# Fitting a minibinder to a Gnk2-homologous domain

How does a small helical protein grip a surface of strands and loops where greasy side chains lie among charges, amides and exposed backbone? It has to cover the nonpolar patches while giving partners to the polar groups it buries. That is the problem posed by this site on the Gnk2-homologous domain of cysteine-rich receptor-like protein kinase 22, from Arabidopsis thaliana.

Target sequence: IEPQYLVLNTATIASDLTDFKNIWEDLTSRTITAASAARSTPSSSDNHYRVDFANLTKFQNIYALMQCTPDISSDECNNCLQRGVLEYQSCCGNNTGGYVMRPICFFRWQLFTF

Starting binder, 75 residues: ENPDDVNYEVKERLEKLLSGEATYSKKELKELLKRYEKSYKEEMKYLKDFGGEAYEVFKDEYKRLKKKLEKAINQ

Backbone model:
């Protein structure tokens, strides 16, 4: 069982969007933190799940979705998602979307709402 | 074919149809739907095992966008 699967779309962010990296990193960081927080409620299982967004330009938002499996700790979820985001950035940080699937966590971002 | 490229193409064409910015033939939309169904099957091979809300979001998105494509094809 391979530990990771990565898909990205082939279009790239315009090179003159100087704030893209900072906005993207802020979005993914706070989404990781929120998804890692383990919560149980009477109406749901603990799912380590979060969707969030940021304004990239006046007319364009970016959207992130993150999830870990429910059977791991908040620290394990945080570590798994951070590794996924880092691997995406090292490969593919200028593409306009994509996702990383690891055995215990999942990260996706795109230019469209979920 | 890259499944996320197909996902983006479906969303872009539906947006252009709604805005009146573009039109597409029935044949073009049927071909896009075929590609979308194929890419969805590929994505679901991995997401089914992962499960959870991410799986449900992908599944619901597919159902919703497929329905919109079918409506456009039949108009």

Every structure and effect described here comes from a computer prediction, not a measurement. Each trial makes one or more swaps in the binder and is compared with the running best, initially the starting design.

## Trial 1: A54E

A54E is predicted to be highly damaging. In binder helix 3, A54 rests against target F106 and hydrogen-bonds through its backbone to target Q67. With glutamate, the model finds no reliable binding arrangement, plausibly because a longer, charged side chain fits poorly against that ring.

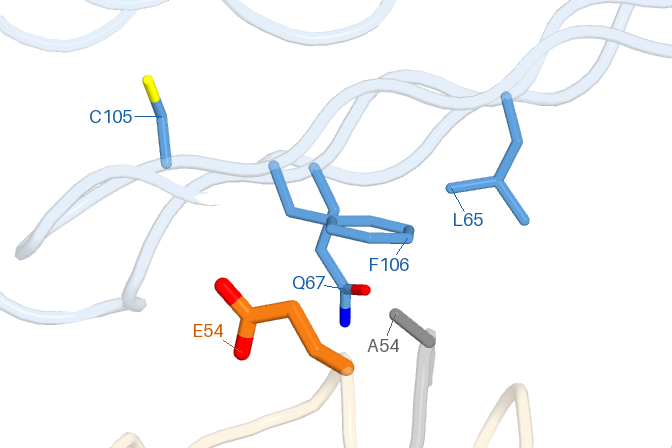
A54E near target L65, Q67 and F106, with the old side chain gray, the new one orange and target residues blue. Dashes in these pictures mark polar contacts in a single prediction; the discussion ignores those that don't recur across predictions.

## Trial 2: Y8L/E12S/F50A

Y8L/E12S/F50A ranks far worse. In binder helix 1, Y8 hydrogen-bonds to target N9 and the backbone of target T96 and L111, while E12 only grazes target F112. In helix 2, F50 covers the target around Q67 and F106. No dependable complex emerges. Losing both rings is a likely cause, though the swaps cannot be separated.

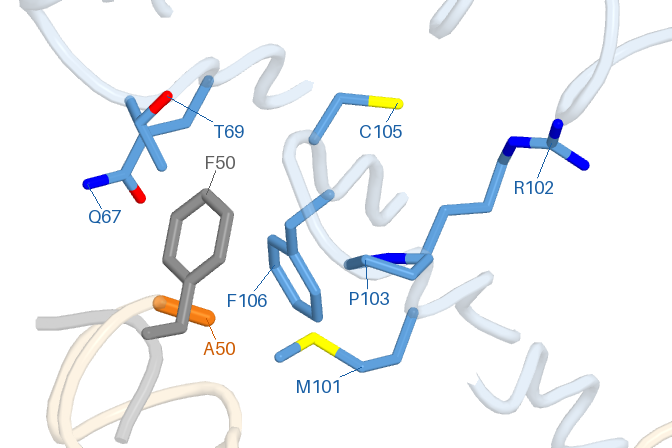
F50A beside target Q67, T69, M101 and F106.

## Trial 3: K11Q

K11Q is predicted to boost binding. Binder K11 hydrogen-bonds to target Q110 but puts a positive charge near target R108. Neutral glutamine keeps the contact with target F112 and probably helps by relieving that repulsion, while binder E61 picks up a bond to Q110. This becomes the running best.

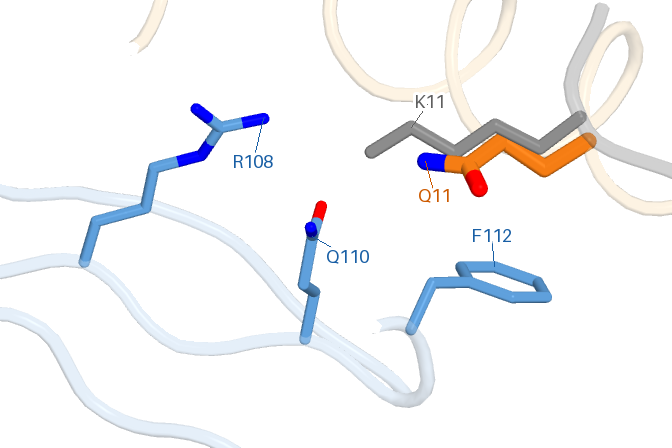
K11Q with target R108, Q110 and F112.

## Trial 4: N7D/E53P

N7D/E53P is expected to reduce affinity. Binder N7 brushes target R108 and Q110, whereas aspartate makes no lasting contact. In helix 3, proline keeps E53's contact with target Y49 but loses its backbone hydrogen bond to target Q67, consistent with proline lacking an amide hydrogen. The binder shifts, and both swaps are dropped.

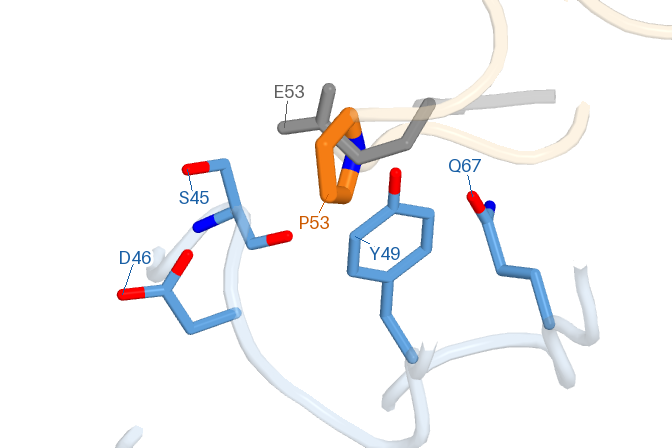
E53P near target S45, Y49 and Q67.

## Trial 5: D5N/E53L

With D5N/E53L, the design is less likely to bind, by the model. Binder D5 hydrogen-bonds to the side chain and backbone of target T10, but asparagine bonds to target L8 and N9 instead. Leucine at binder position 53 still touches target Y49, without the bond to target Q67. Either change could be responsible.

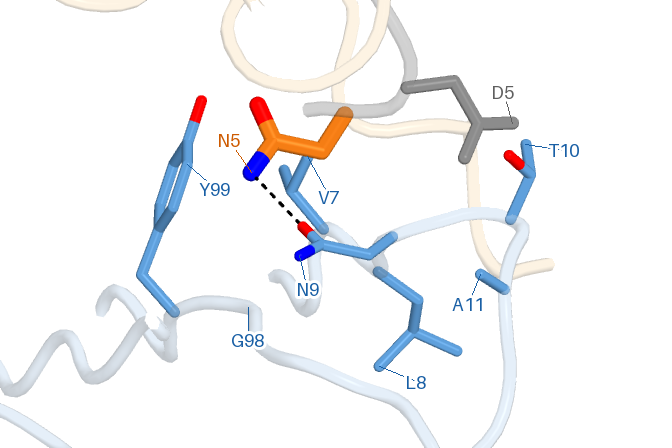
D5N alongside target V7, L8, N9 and T10.

## Trial 6: E53L

E53L alone is predicted to diminish binding. Leucine leaves target Y49 for target Q67, C68 and T69, and the backbone bond to Q67 again disappears. The extra packing apparently fails to compensate. This swap could account for the previous result, so the effect of D5N stays unknown.

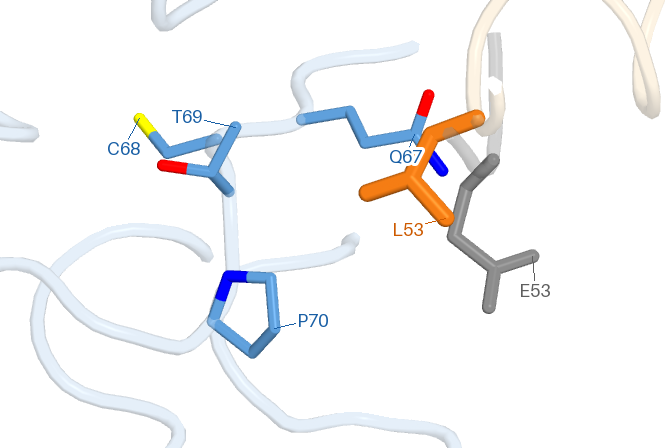
E53L near target Q67, C68 and T69, with the old binder laid onto the new pose.

## Trial 7: E15A/F50Q

E15A/F50Q is expected to reduce affinity sharply. Binder E15 leans on target F112, and binder F50 on target M101, C105 and F106. The model cannot place the variant with confidence. A polar amide seems a poor match for that greasy patch, but shortening E15 may contribute too.

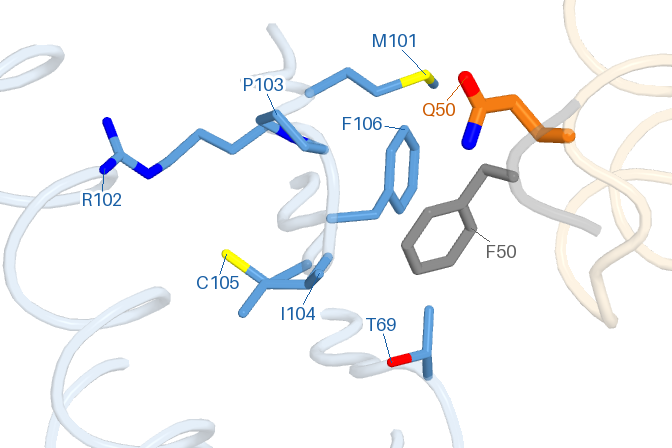
F50Q among target M101, C105 and F106.

## Trial 8: P3V/D4S

P3V/D4S is predicted to be advantageous. At the start of binder helix 1, valine gives up proline's contact with target V7 and just reaches target Y99. Serine preserves aspartate's hydrogen bond to target N9 and also nestles against Y99. A small polar group may suit this spot, although the credit belongs to the pair. Both enter the running best.

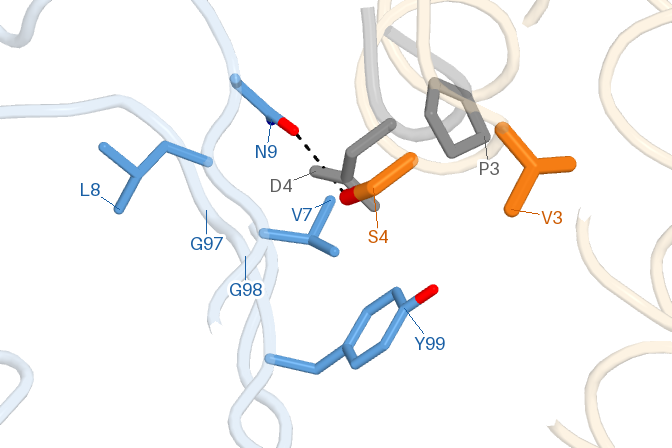
D4S and P3V beside target V7, L8, N9 and Y99.

## Trial 9: D5T

D5T is predicted to be tolerated, ranking about the same. Threonine still touches target T10 but loses aspartate's hydrogen bonds there. The binder shifts, and its N2 forms a backbone bond with target L6, which may offset the loss. The running best keeps D5.

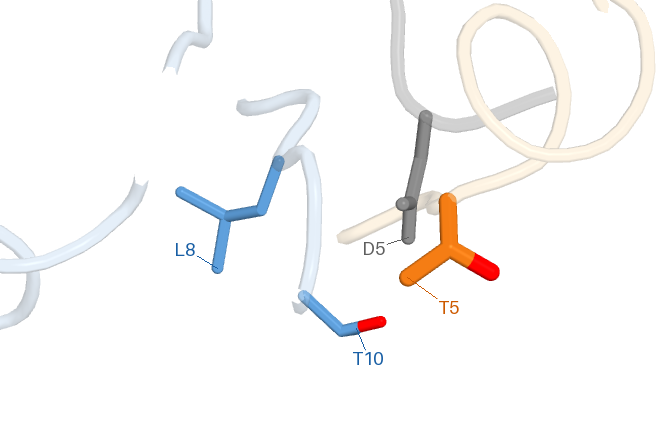
D5T near target L8 and T10, with the old binder laid onto the new pose.

## Trial 10: L47V/F50I/A54V

L47V/F50I/A54V is expected to enhance affinity. In the binder, V47 loses leucine's contact with target F106, and I50 narrows phenylalanine's footprint to target M101 and F106. V54 keeps its backbone bond to target Q67 and now packs against both Q67 and F106. Farther away, binder S4 gains bonds to the backbone of target L8 and N9.

The branched side chains may fit better together, but none is tested alone. All three join the running best.

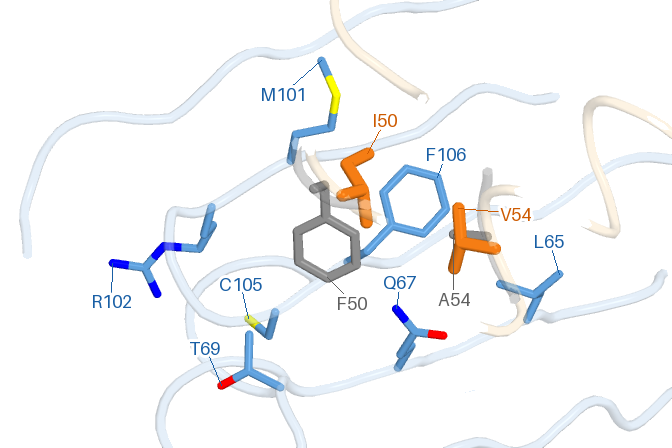
F50I and A54V against target Q67, M101 and F106.

## Trial 11: N7W/I50L/E53L

N7W/I50L/E53L ranks much worse. Tryptophan settles on target R108, while binder L50 leaves target F106 and reaches target P3, Y5 and P103. Binder L53 trades target Y49 and Q67 for T69 and P103. The binder moves, and its S4 loses the bonds to the target backbone, so the new packing seems to come at the expense of a better arrangement.

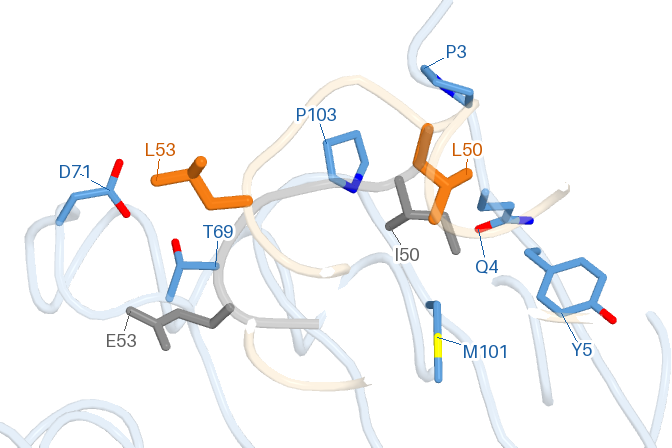
I50L and E53L near target Y5, T69, M101 and P103, with the old binder laid onto the new pose.

## Trial 12: E12Q/E43D

E12Q/E43D is predicted to diminish binding greatly. Binder position 12 loses its faint contact with target F112. In helix 2, aspartate retains E43's hydrogen bond to target Y99 and adds packing on Y99 and target M101. These local changes hardly explain so large a drop, though binder N2 and S4 also lose their bonds to the target backbone.

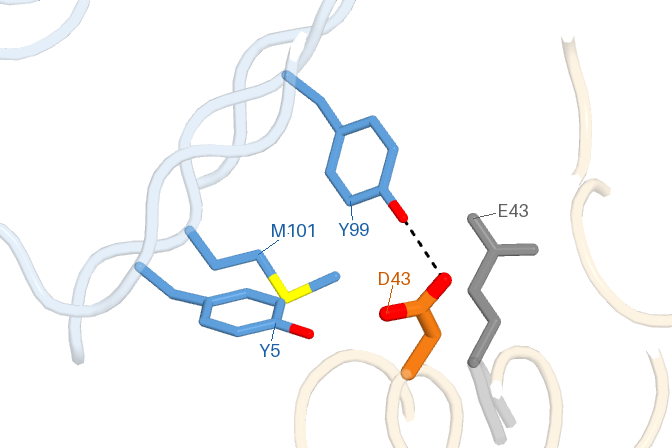
E43D with target Y5, Y99 and M101.

## Trial 13: E15V/F58L

With E15V/F58L, the design is far less likely to bind, by the model. Valine skims target F112 much as E15 does. In binder helix 3, F58 spans target Y99, F106 and R108, but leucine reaches only F106. The missing ring is the likelier cause, although this pair cannot establish it.

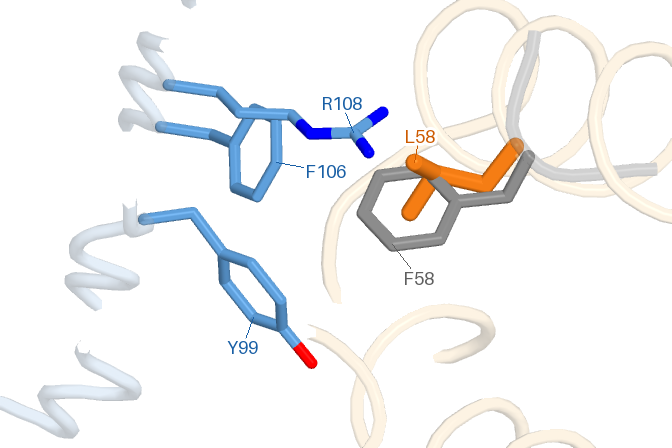
F58L facing target Y99, F106 and R108.

## Trial 14: S4M/E53V/F58L

S4M/E53V/F58L is predicted to be very damaging. Methionine replaces binder S4's hydrogen bonds to target L8 and N9 with broad packing that extends to target Y99 and R108. Binder V53 preserves glutamate's contacts. Binder L58 touches target F106, R108 and F114 but again misses Y99. The added bulk apparently cannot make up for these losses.

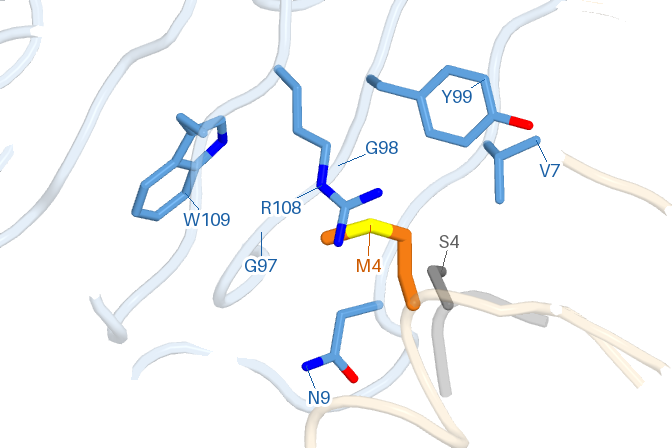
S4M among target V7, N9, Y99 and R108.

## Trial 15: E12N/E15Q/E61R

E12N/E15Q/E61R ranks far worse, and no convincing complex is predicted. Binder E12 and E15 are marginal contacts of target F112, but E61, in helix 3, forms a salt bridge with target R108 and a hydrogen bond with target Q110. Arginine would turn that attraction into repulsion, making it the leading suspect.

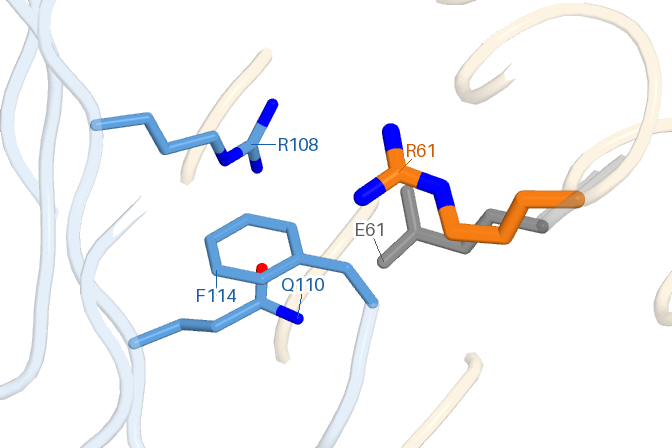
E61R near target R108, Q110 and F114.

## Trial 16: S4R/Y8K/I50L

S4R/Y8K/I50L is expected to reduce affinity severely. The swaps remove binder S4's hydrogen-bonding hydroxyl, take away the binder Y8 ring that lies on target N9, A11, T96 and F112, and reshape the contact with target M101 and F106. The model gives no trustworthy placement. Long cations near target R108 may be partly to blame.

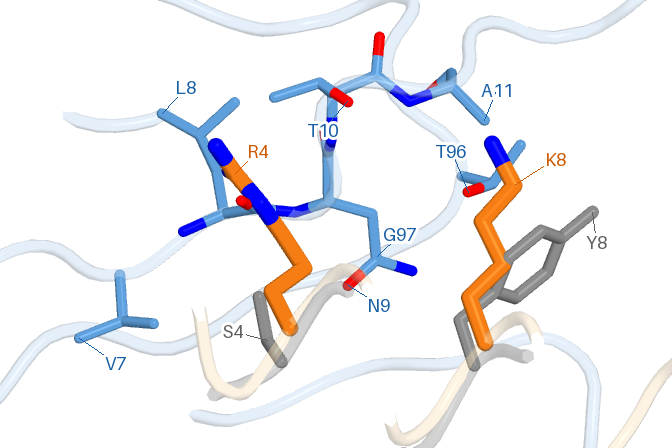
S4R and Y8K near target L8, N9, A11 and T96, with the variant laid onto the earlier design's pose.

## Trial 17: N7K

N7K is predicted to diminish binding. Where asparagine makes only glancing contact, lysine brings a positive charge close to target R108, and binder Q11 loses its bond to target Q110. Repulsion is the likely explanation, mirroring K11Q one helical turn away.

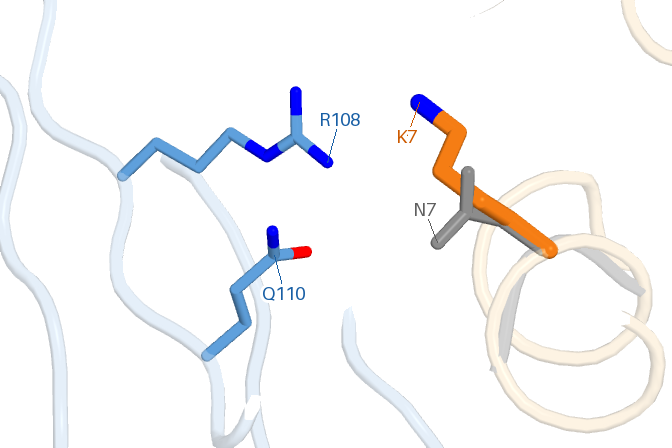
N7K beside target R108 and Q110.

## What this target wants from a binder

The overall best comes from trial 10 and carries P3V/D4S/K11Q/L47V/F50I/A54V. It ranks far better than the start, and its interface is predicted with confidence.

Final binder: ENVSDVNYEVQERLEKLLSGEATYSKKELKELLKRYEKSYKEEMKYVKDIGGEVYEVFKDEYKRLKKKLEKAINQ

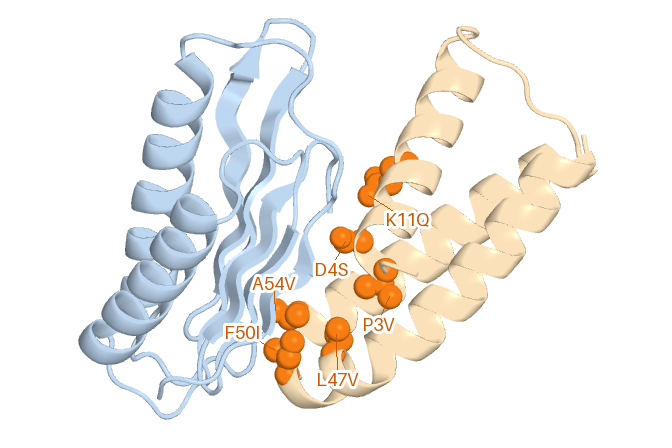
The whole final complex, with the target pale blue, the binder pale orange and side chains that differ from the start as orange spheres.

The predictions favor nonpolar cover for target M101 and F106, supplied by branched side chains at binder positions 50 and 54. The best design also keeps aromatic rings at binder position 8, against target T96 and F112, and at 58, across target Y99, F106 and R108. Much of this evidence comes from combined swaps, so individual preferences are tentative.

Around that core, the model favors polar partners: a small hydrogen-bonding residue at binder position 4 for target L8 and N9, glutamate at 43 for target Y99, and glutamate at 53, with its backbone bonded to target Q67. Binder position 5 accepts aspartate or threonine. Near target R108 and Q110, the preferred pattern is neutral amides at binder positions 7 and 11 and an acid at 61.

The predictions argue against positive charge near target R108, glutamate at binder position 54, leucine at 53, and extra bulk that displaces hydrogen bonds.